Q: The target is a bacterial YafQ family toxin from a type II toxin-antitoxin system: MLNLNWSSKYKKDFKNCIKRNYDLSLIETVINTLRIPEPLPAKYYNHLLQGDYKGCQECHIAPDWLLIYQVFDNELYLIRTGTHSDLFE

The starting nanobody, numbered sequentially, is: QWQLVESGGGLVQAGGSLRLSCTASGFTVSSYIMGWYRQTAGNEREWVALITRYGFTVYADSVKGRFTISRDNAKNTVYLQMNSLKPEDTAVYYCTASESFSLTRGDQYWGQGTPVTVSS

Predicted starting complex, target first:
């Protein structure tokens, strides 16, 4: 299992997900899956990011709900979460 | 049968501290999203704090920096440490357990509540 860590901005993003009444079991399921160092199931649509998030990956928790993360040195680092607009606009 | 039992409420002066406890039976607290809500007379219940299955904690803006949620899996207990208390914190405090947590859904398990009064 990868060690889990998160950014201060992820903490703020997570609170926004709570305020939007998102189903938190969905993001916890994705995180639990990502902590296993194996290829992510295709239904999560993970891919590498460019630009401001170079070196990070993105996956889809649900329609218009994204998770930006890094896997490095046995660590899963949670960077950002939210809508496409929250993260890229 | 499943139970959540809150304790530790009471009367405290403004600026004081209080620690609430919530002991679960019939299920394991680490298997659920655990939380605290509070309710003043004539108002809807207000979310205060949660702790996820993996120990991630989140707080309402009104209590951030003053309250701390924690979990002791060996005692099957969740705590709410309340510091720098204000008269506005006067409420009945409820412990909750939820699989999917939602501010607006009423599908959580609830305790009976523990009253907290903060005098000026």

A: All structures and binding effects here are computed estimates, untested by experiment.

Q: Does Leu50Gln, in the binder's CDR2, improve binding to the target?

A: No, it is predicted to make binding far worse. Leu50 rests against target Ile18, and with glutamine there is no reliable model of the complex. A polar amide probably makes a poor partner for that hydrocarbon side chain. The starting sequence remains the working design.

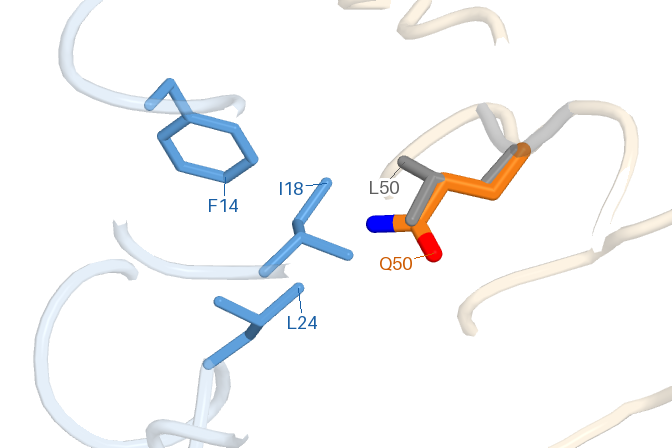
Leu50Gln is overlaid on the earlier pose near target Phe14, Ile18 and Leu24, with the old side chain gray, the new one orange and target residues blue. In every panel, a dashed line is a polar contact in that particular model; only those that persist from model to model count as bonds in the text.

Q: Would Thr52Val, also in CDR2, leave the nanobody binding any differently from the working design?

A: Yes, more strongly, by prediction. Thr52 lies against target Phe14; valine keeps that contact and adds one with target Glu28. Exchanging a hydroxyl for a methyl preserves the branched shape and plausibly suits the aromatic neighbor better. Val52 joins the working design.

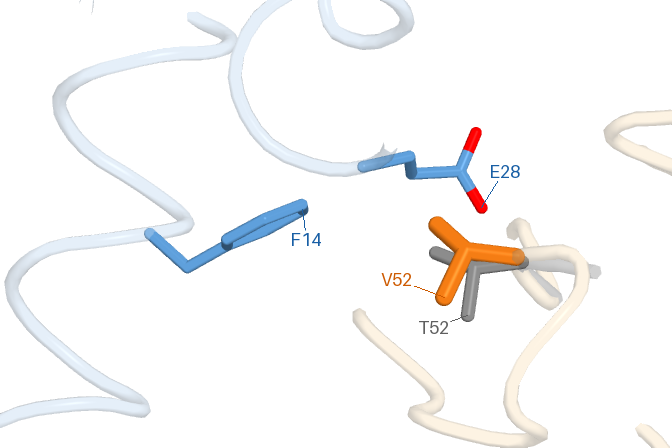
Thr52Val is shown with target Phe14 and Glu28.

Q: Is it correct to say that the CDR2 variant Phe56Val outperforms the working design?

A: No, it is expected to underperform. Phe56 spans target Trp6, Tyr10, Lys11 and Phe14, whereas valine reaches only Trp6 and Phe14. It seems too short to cover this patch, so Phe56 stays.

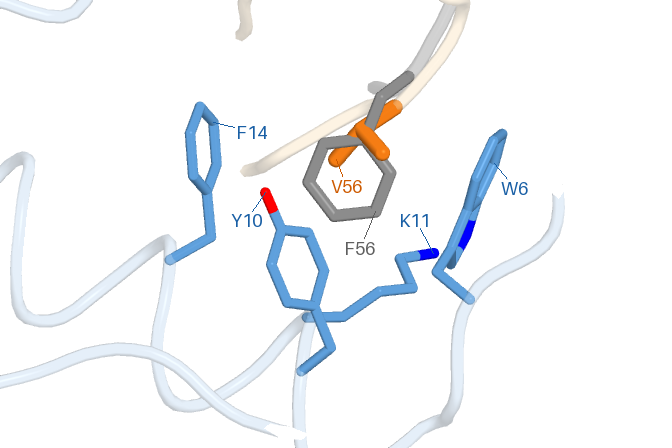
Phe56Val is shown with target Trp6, Tyr10, Lys11 and Phe14.

Q: What is the expected binding outcome of Leu50Lys?

A: Likely severely impaired. Leucine's contact with target Ile18 gives way to a complex that cannot be modeled with confidence. Lysine and glutamine both bring polar ends, which suggests that this position needs a nonpolar side chain. Leu50 is kept.

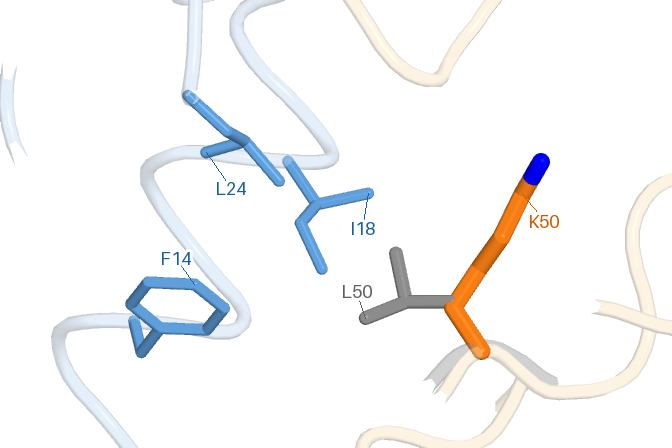
Leu50Lys appears beside target Phe14, Ile18 and Leu24.

Q: Is binding preserved, improved or reduced following Tyr54Trp in CDR2?

A: Greatly reduced, in the prediction. Tyr54 nestles among target Leu4, Glu28 and Ile31, but the tryptophan variant has no dependable placement. Its double ring may be too bulky for the space between the target's strand and helix. Tyr54 remains.

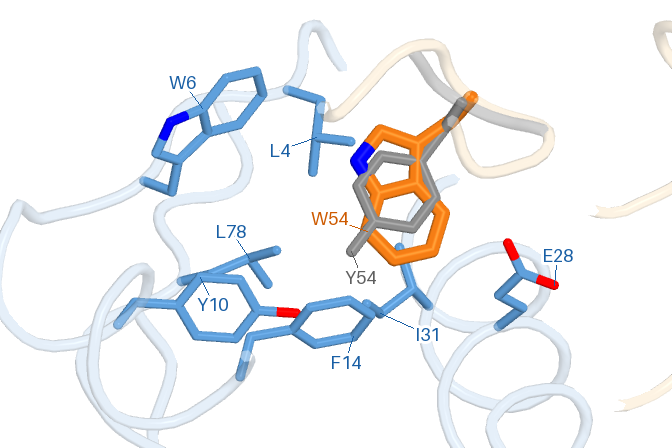
Tyr54Trp is shown among target residues including Leu4, Tyr10, Glu28 and Ile31.

Q: Would you rate Val52Arg as positive, negative or null for affinity?

A: Strongly negative, according to the model. Val52 fits against target Phe14 and Glu28, and arginine leaves the binding arrangement uncertain. Although it could in principle pair with the glutamate, its long, charged side chain probably cannot fit where compact threonine and valine do. Val52 stays.

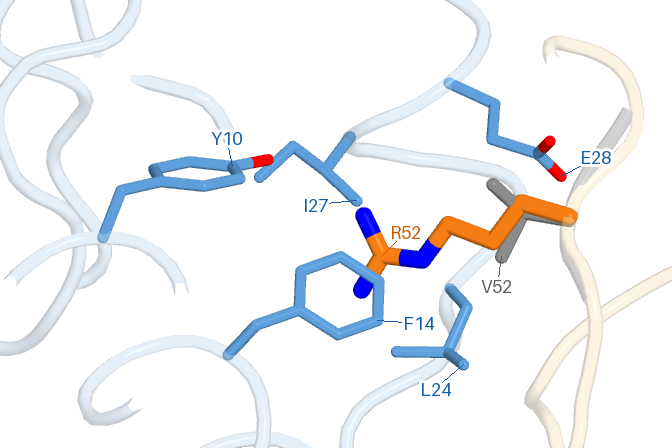
Val52Arg is overlaid on the earlier pose near target Phe14, Leu24 and Glu28.

Q: Does Phe56Trp improve binding?

A: No, predicted binding is far worse. Phenylalanine covers target Trp6, Tyr10, Lys11 and Phe14, while tryptophan yields no trustworthy complex. Taken with valine, this suggests a patch that accepts a limited range of sizes. The working design is unchanged.

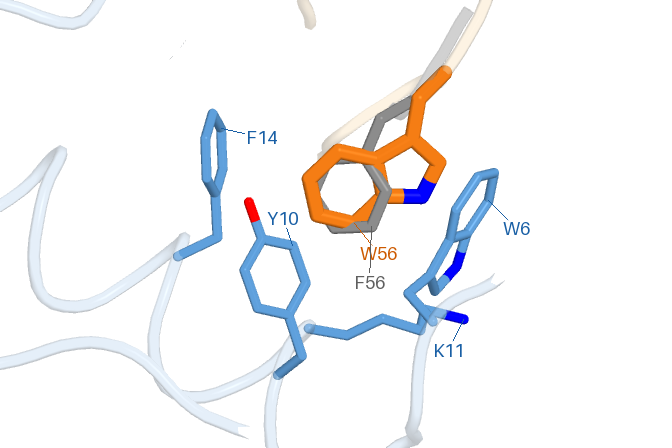
Phe56Trp appears with target Trp6, Tyr10, Lys11 and Phe14.

Q: Would the nanobody bind any differently with Ser102Asp in CDR3?

A: Yes, it is predicted to bind more weakly. Ser102 hydrogen-bonds to Asn21 in a target loop, which aspartate only grazes. Binder Leu103 and Thr104 also lose their hydrogen bonds to Asn21, and Leu103 comes off target Ile18, although binder Ser100 gains a backbone bond with target Leu24. Repulsion from target Asp23 may be shifting CDR3. Aspartate is not adopted.

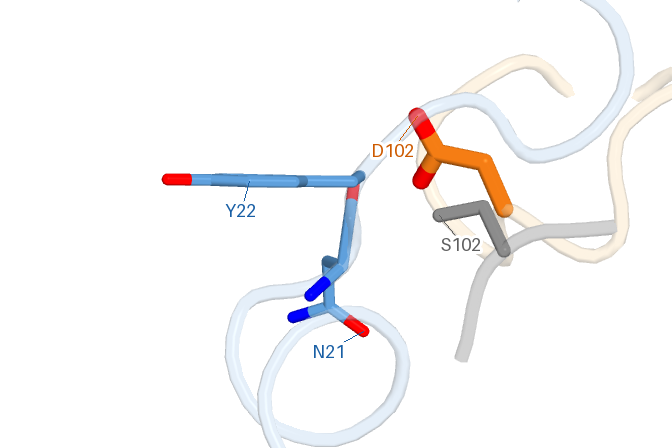
Ser102Asp is shown beside target Asn21 and Tyr22.

Q: Is it fair to say that Ile33Val, in CDR1, outperforms the working design?

A: No, it is predicted to underperform by a wide margin. Ile33, which touches target Leu24 in the starting complex, lies against target Glu28 in the working design. With valine, the binder's position becomes uncertain. Isoleucine's extra carbon may be needed to reach the target's helix, and Ile33 is retained.

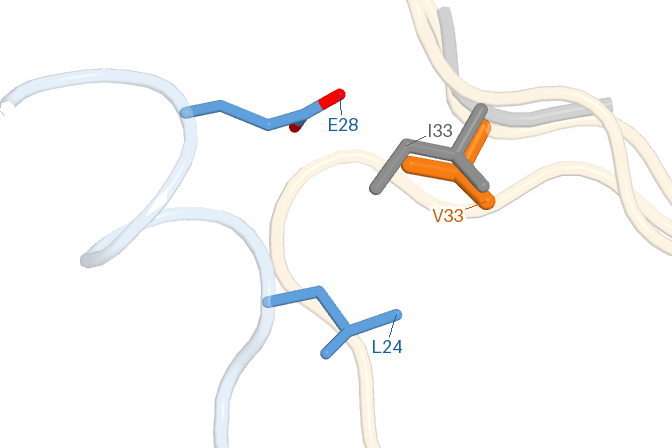
Ile33Val is shown with target Leu24 and Glu28.

Q: What outcome is expected for Glu99Lys in CDR3?

A: Binding is likely impaired. Glu99 only brushes target Ser25, and the lysine variant gives no reliable complex. So marginal a contact does not explain the cost of reversing the charge. Glu99 stays.

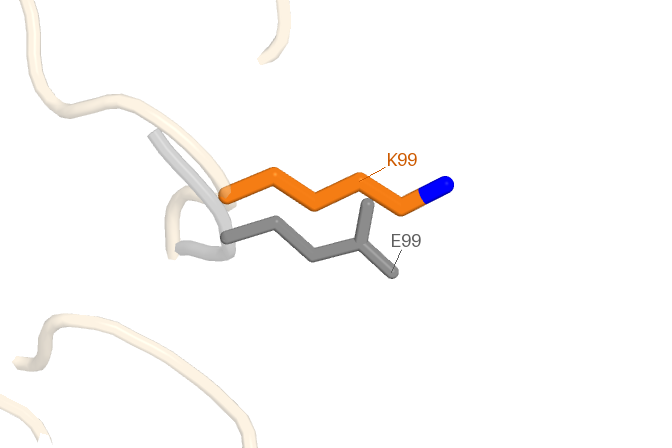
Glu99Lys is shown with no target residue close enough to draw.

Q: Does Phe56Tyr preserve, improve or reduce binding?

A: It reduces modeled binding. Tyrosine still meets target Trp6 and Phe14 but loses Tyr10 and Lys11, just as valine does. Accommodating the added hydroxyl may pull the ring away from that part of the helix. The substitution is set aside.

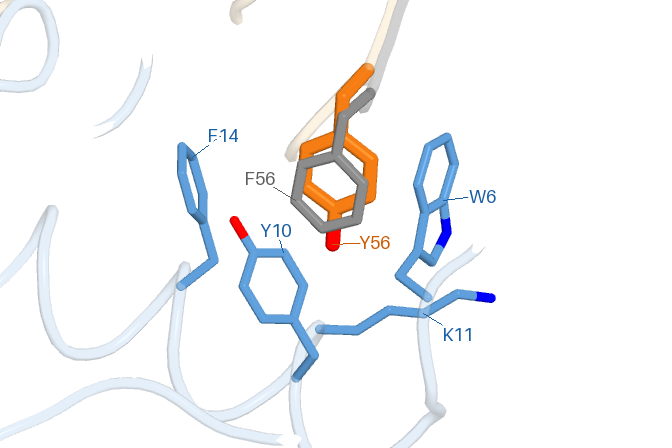
Phe56Tyr is shown against target Trp6, Tyr10, Lys11 and Phe14.

Q: How does Tyr54Phe rate for affinity: positive, negative or null?

A: Negative, by prediction. Both rings contact target Leu4, Glu28 and Ile31, so those contacts do not account for the difference. The missing hydroxyl presumably contributes something, perhaps a polar interaction, and Tyr54 is kept.

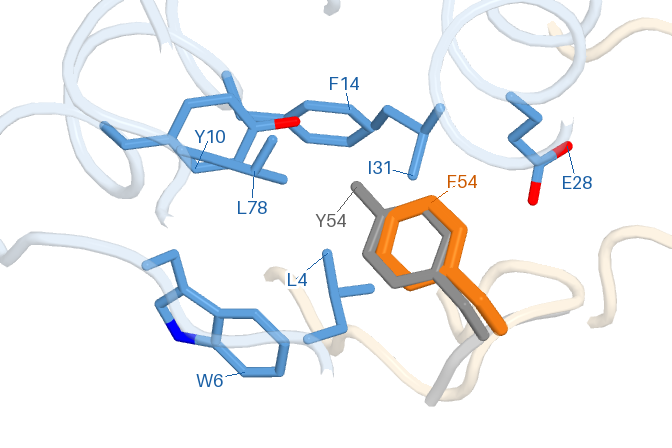
Tyr54Phe appears among target residues including Leu4, Tyr10, Glu28 and Ile31.

Q: Does Phe56Leu improve binding?

A: Yes, it is predicted to. Leucine holds on to target Trp6, Lys11 and Phe14 while giving up Tyr10, and binder Val52 loses its contact with target Glu28. An aromatic ring therefore seems unnecessary here. Leucine may simply fit more comfortably while still reaching Lys11, which valine and tyrosine both miss. Leu56 joins Val52 in the working design.

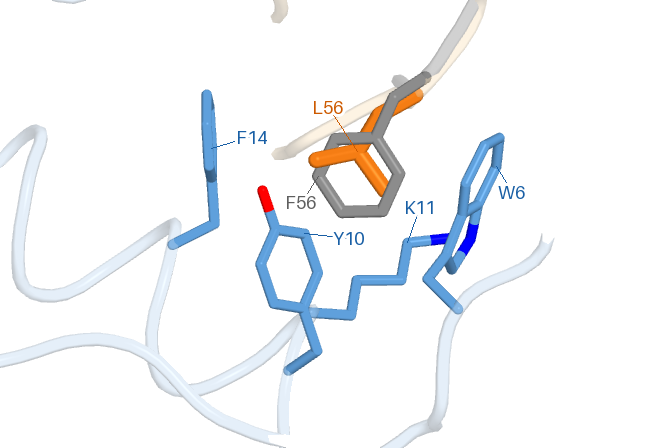
Phe56Leu is shown with target Trp6, Tyr10, Lys11 and Phe14.

Q: Would Gly55Asp in CDR2 make any difference to binding?

A: Yes, computed binding is far weaker. Glycine and aspartate alike only skim target Trp6, so the contacts offer no explanation. Glycine can adopt backbone angles that are harder for other residues, and the loop may depend on that freedom. Gly55 remains.

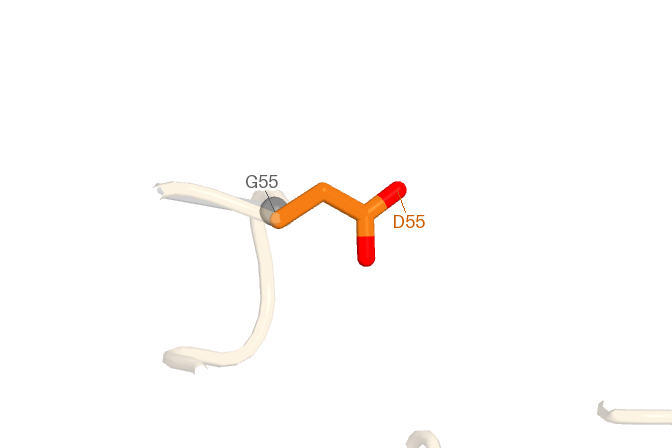
Gly55Asp is shown with no target residue near enough to include.

Q: Is it correct that the Ser102Arg variant outperforms the working design?

A: Yes, it does in the predictions. Where serine hydrogen-bonds to target Asn21, arginine bonds to that residue's backbone and also lies against target Asp23. The backbone of binder Thr57 gains a hydrogen bond to target Lys11, and binder Phe101 gains a backbone-to-backbone bond with target Leu24. A long, positive side chain plausibly suits the acidic neighbor, which would also fit the aspartate result, though no salt bridge is modeled. Arg102 is carried forward.

{FIG15 }
Ser102Arg is shown beside target Asn21, Tyr22 and Asp23.

Q: Taking one step back in the order, to the working design with Val52 and Leu56 before Arg102 enters, what outcome is expected for Arg53Trp in CDR2?

A: Binding is likely severely impaired. Arg53 engages target Glu28 through a salt bridge, close packing and a hydrogen bond from its own backbone. Tryptophan cannot supply the charge, a probable reason that no convincing complex emerges. Arg53 is kept.

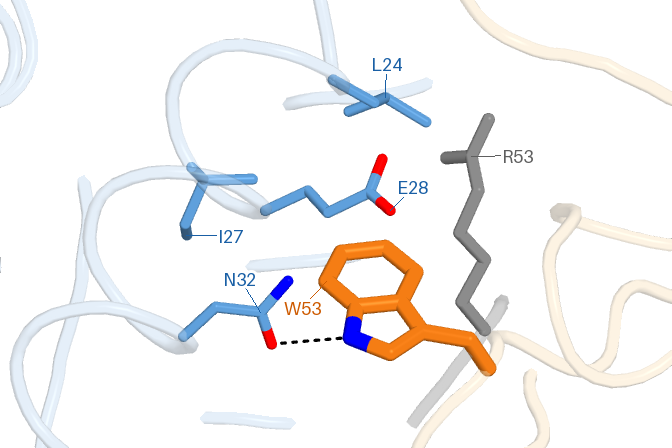
Arg53Trp is shown with target Leu24, Ile27, Glu28 and Asn32.

Q: So which design does Ser102Arg produce when it follows that variant?

A: It gives a working design with Val52, Leu56 and Arg102, predicted to bind better than its predecessor.

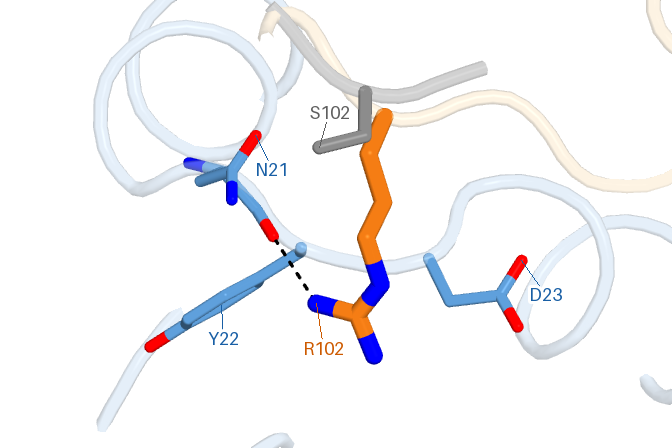
Ser102Arg appears with target Asn21, Tyr22 and Asp23.

Q: Is binding preserved, improved or reduced following Thr104Ile in CDR3?

A: Improved, by prediction. Thr104 hydrogen-bonds to target Asn21 through both backbone and side chain. Isoleucine keeps the backbone bond and replaces the other with close packing, while binder Ser100 loses a hydrogen bond to target Asp23. The added surface contact may outweigh polar bonds that must compete with water. Ile104 is adopted.

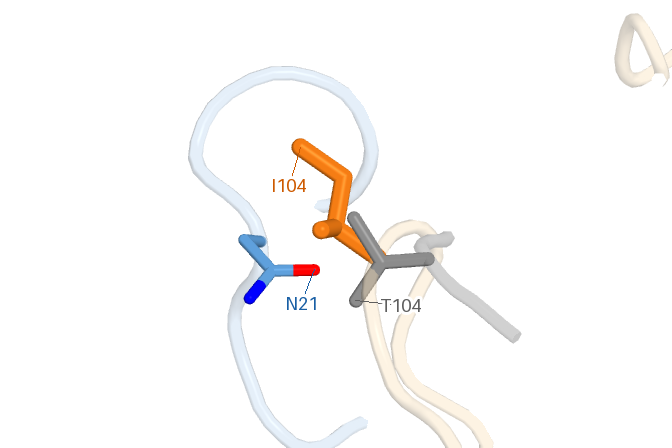
Thr104Ile is shown beside target Asn21.

Q: Which design is best overall?

A: The one combining Thr52Val, Phe56Leu, Ser102Arg and Thr104Ile. Its interface is confidently modeled, and it is predicted to bind far better than the starting nanobody. Its sequence is: QWQLVESGGGLVQAGGSLRLSCTASGFTVSSYIMGWYRQTAGNEREWVALIVRYGLTVYADSVKGRFTISRDNAKNTVYLQMNSLKPEDTAVYYCTASESFRLIRGDQYWGQGTPVTVSS

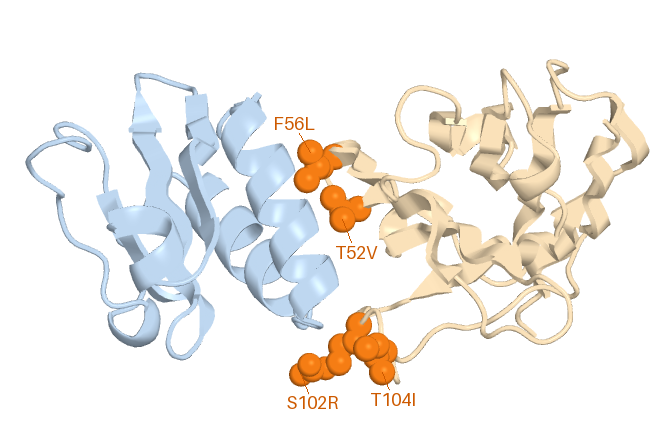
The whole complex shows the target in pale blue and the binder in pale orange, with side chains that differ from the start as orange spheres.

Q: What does this target want from a binder?

A: The predictions favor closely sized nonpolar side chains, mostly in CDR2: Leu50 on target Ile18, Val52 on target Phe14, and Leu56 across target Trp6, Lys11 and Phe14, with Ile33 of CDR1 against target Glu28. Binder Tyr54 does best with its hydroxyl, which bonds to target Tyr10 in the final model. Charge pairs flank this patch, binder Arg53 with target Glu28 and the unvaried binder Asp61 with target Lys15 and Lys19. In CDR3, they favor backbone hydrogen bonds around the target's Asn21 loop, a long positive residue at 102 and a nonpolar one at 104.

They disfavor polar or charged residues at binder position 50, arginine at 52, tryptophan at 53, 54 or 56, valine or tyrosine at 56, aspartate at 55 or 102, a shorter side chain at 33 and charge reversal at 99.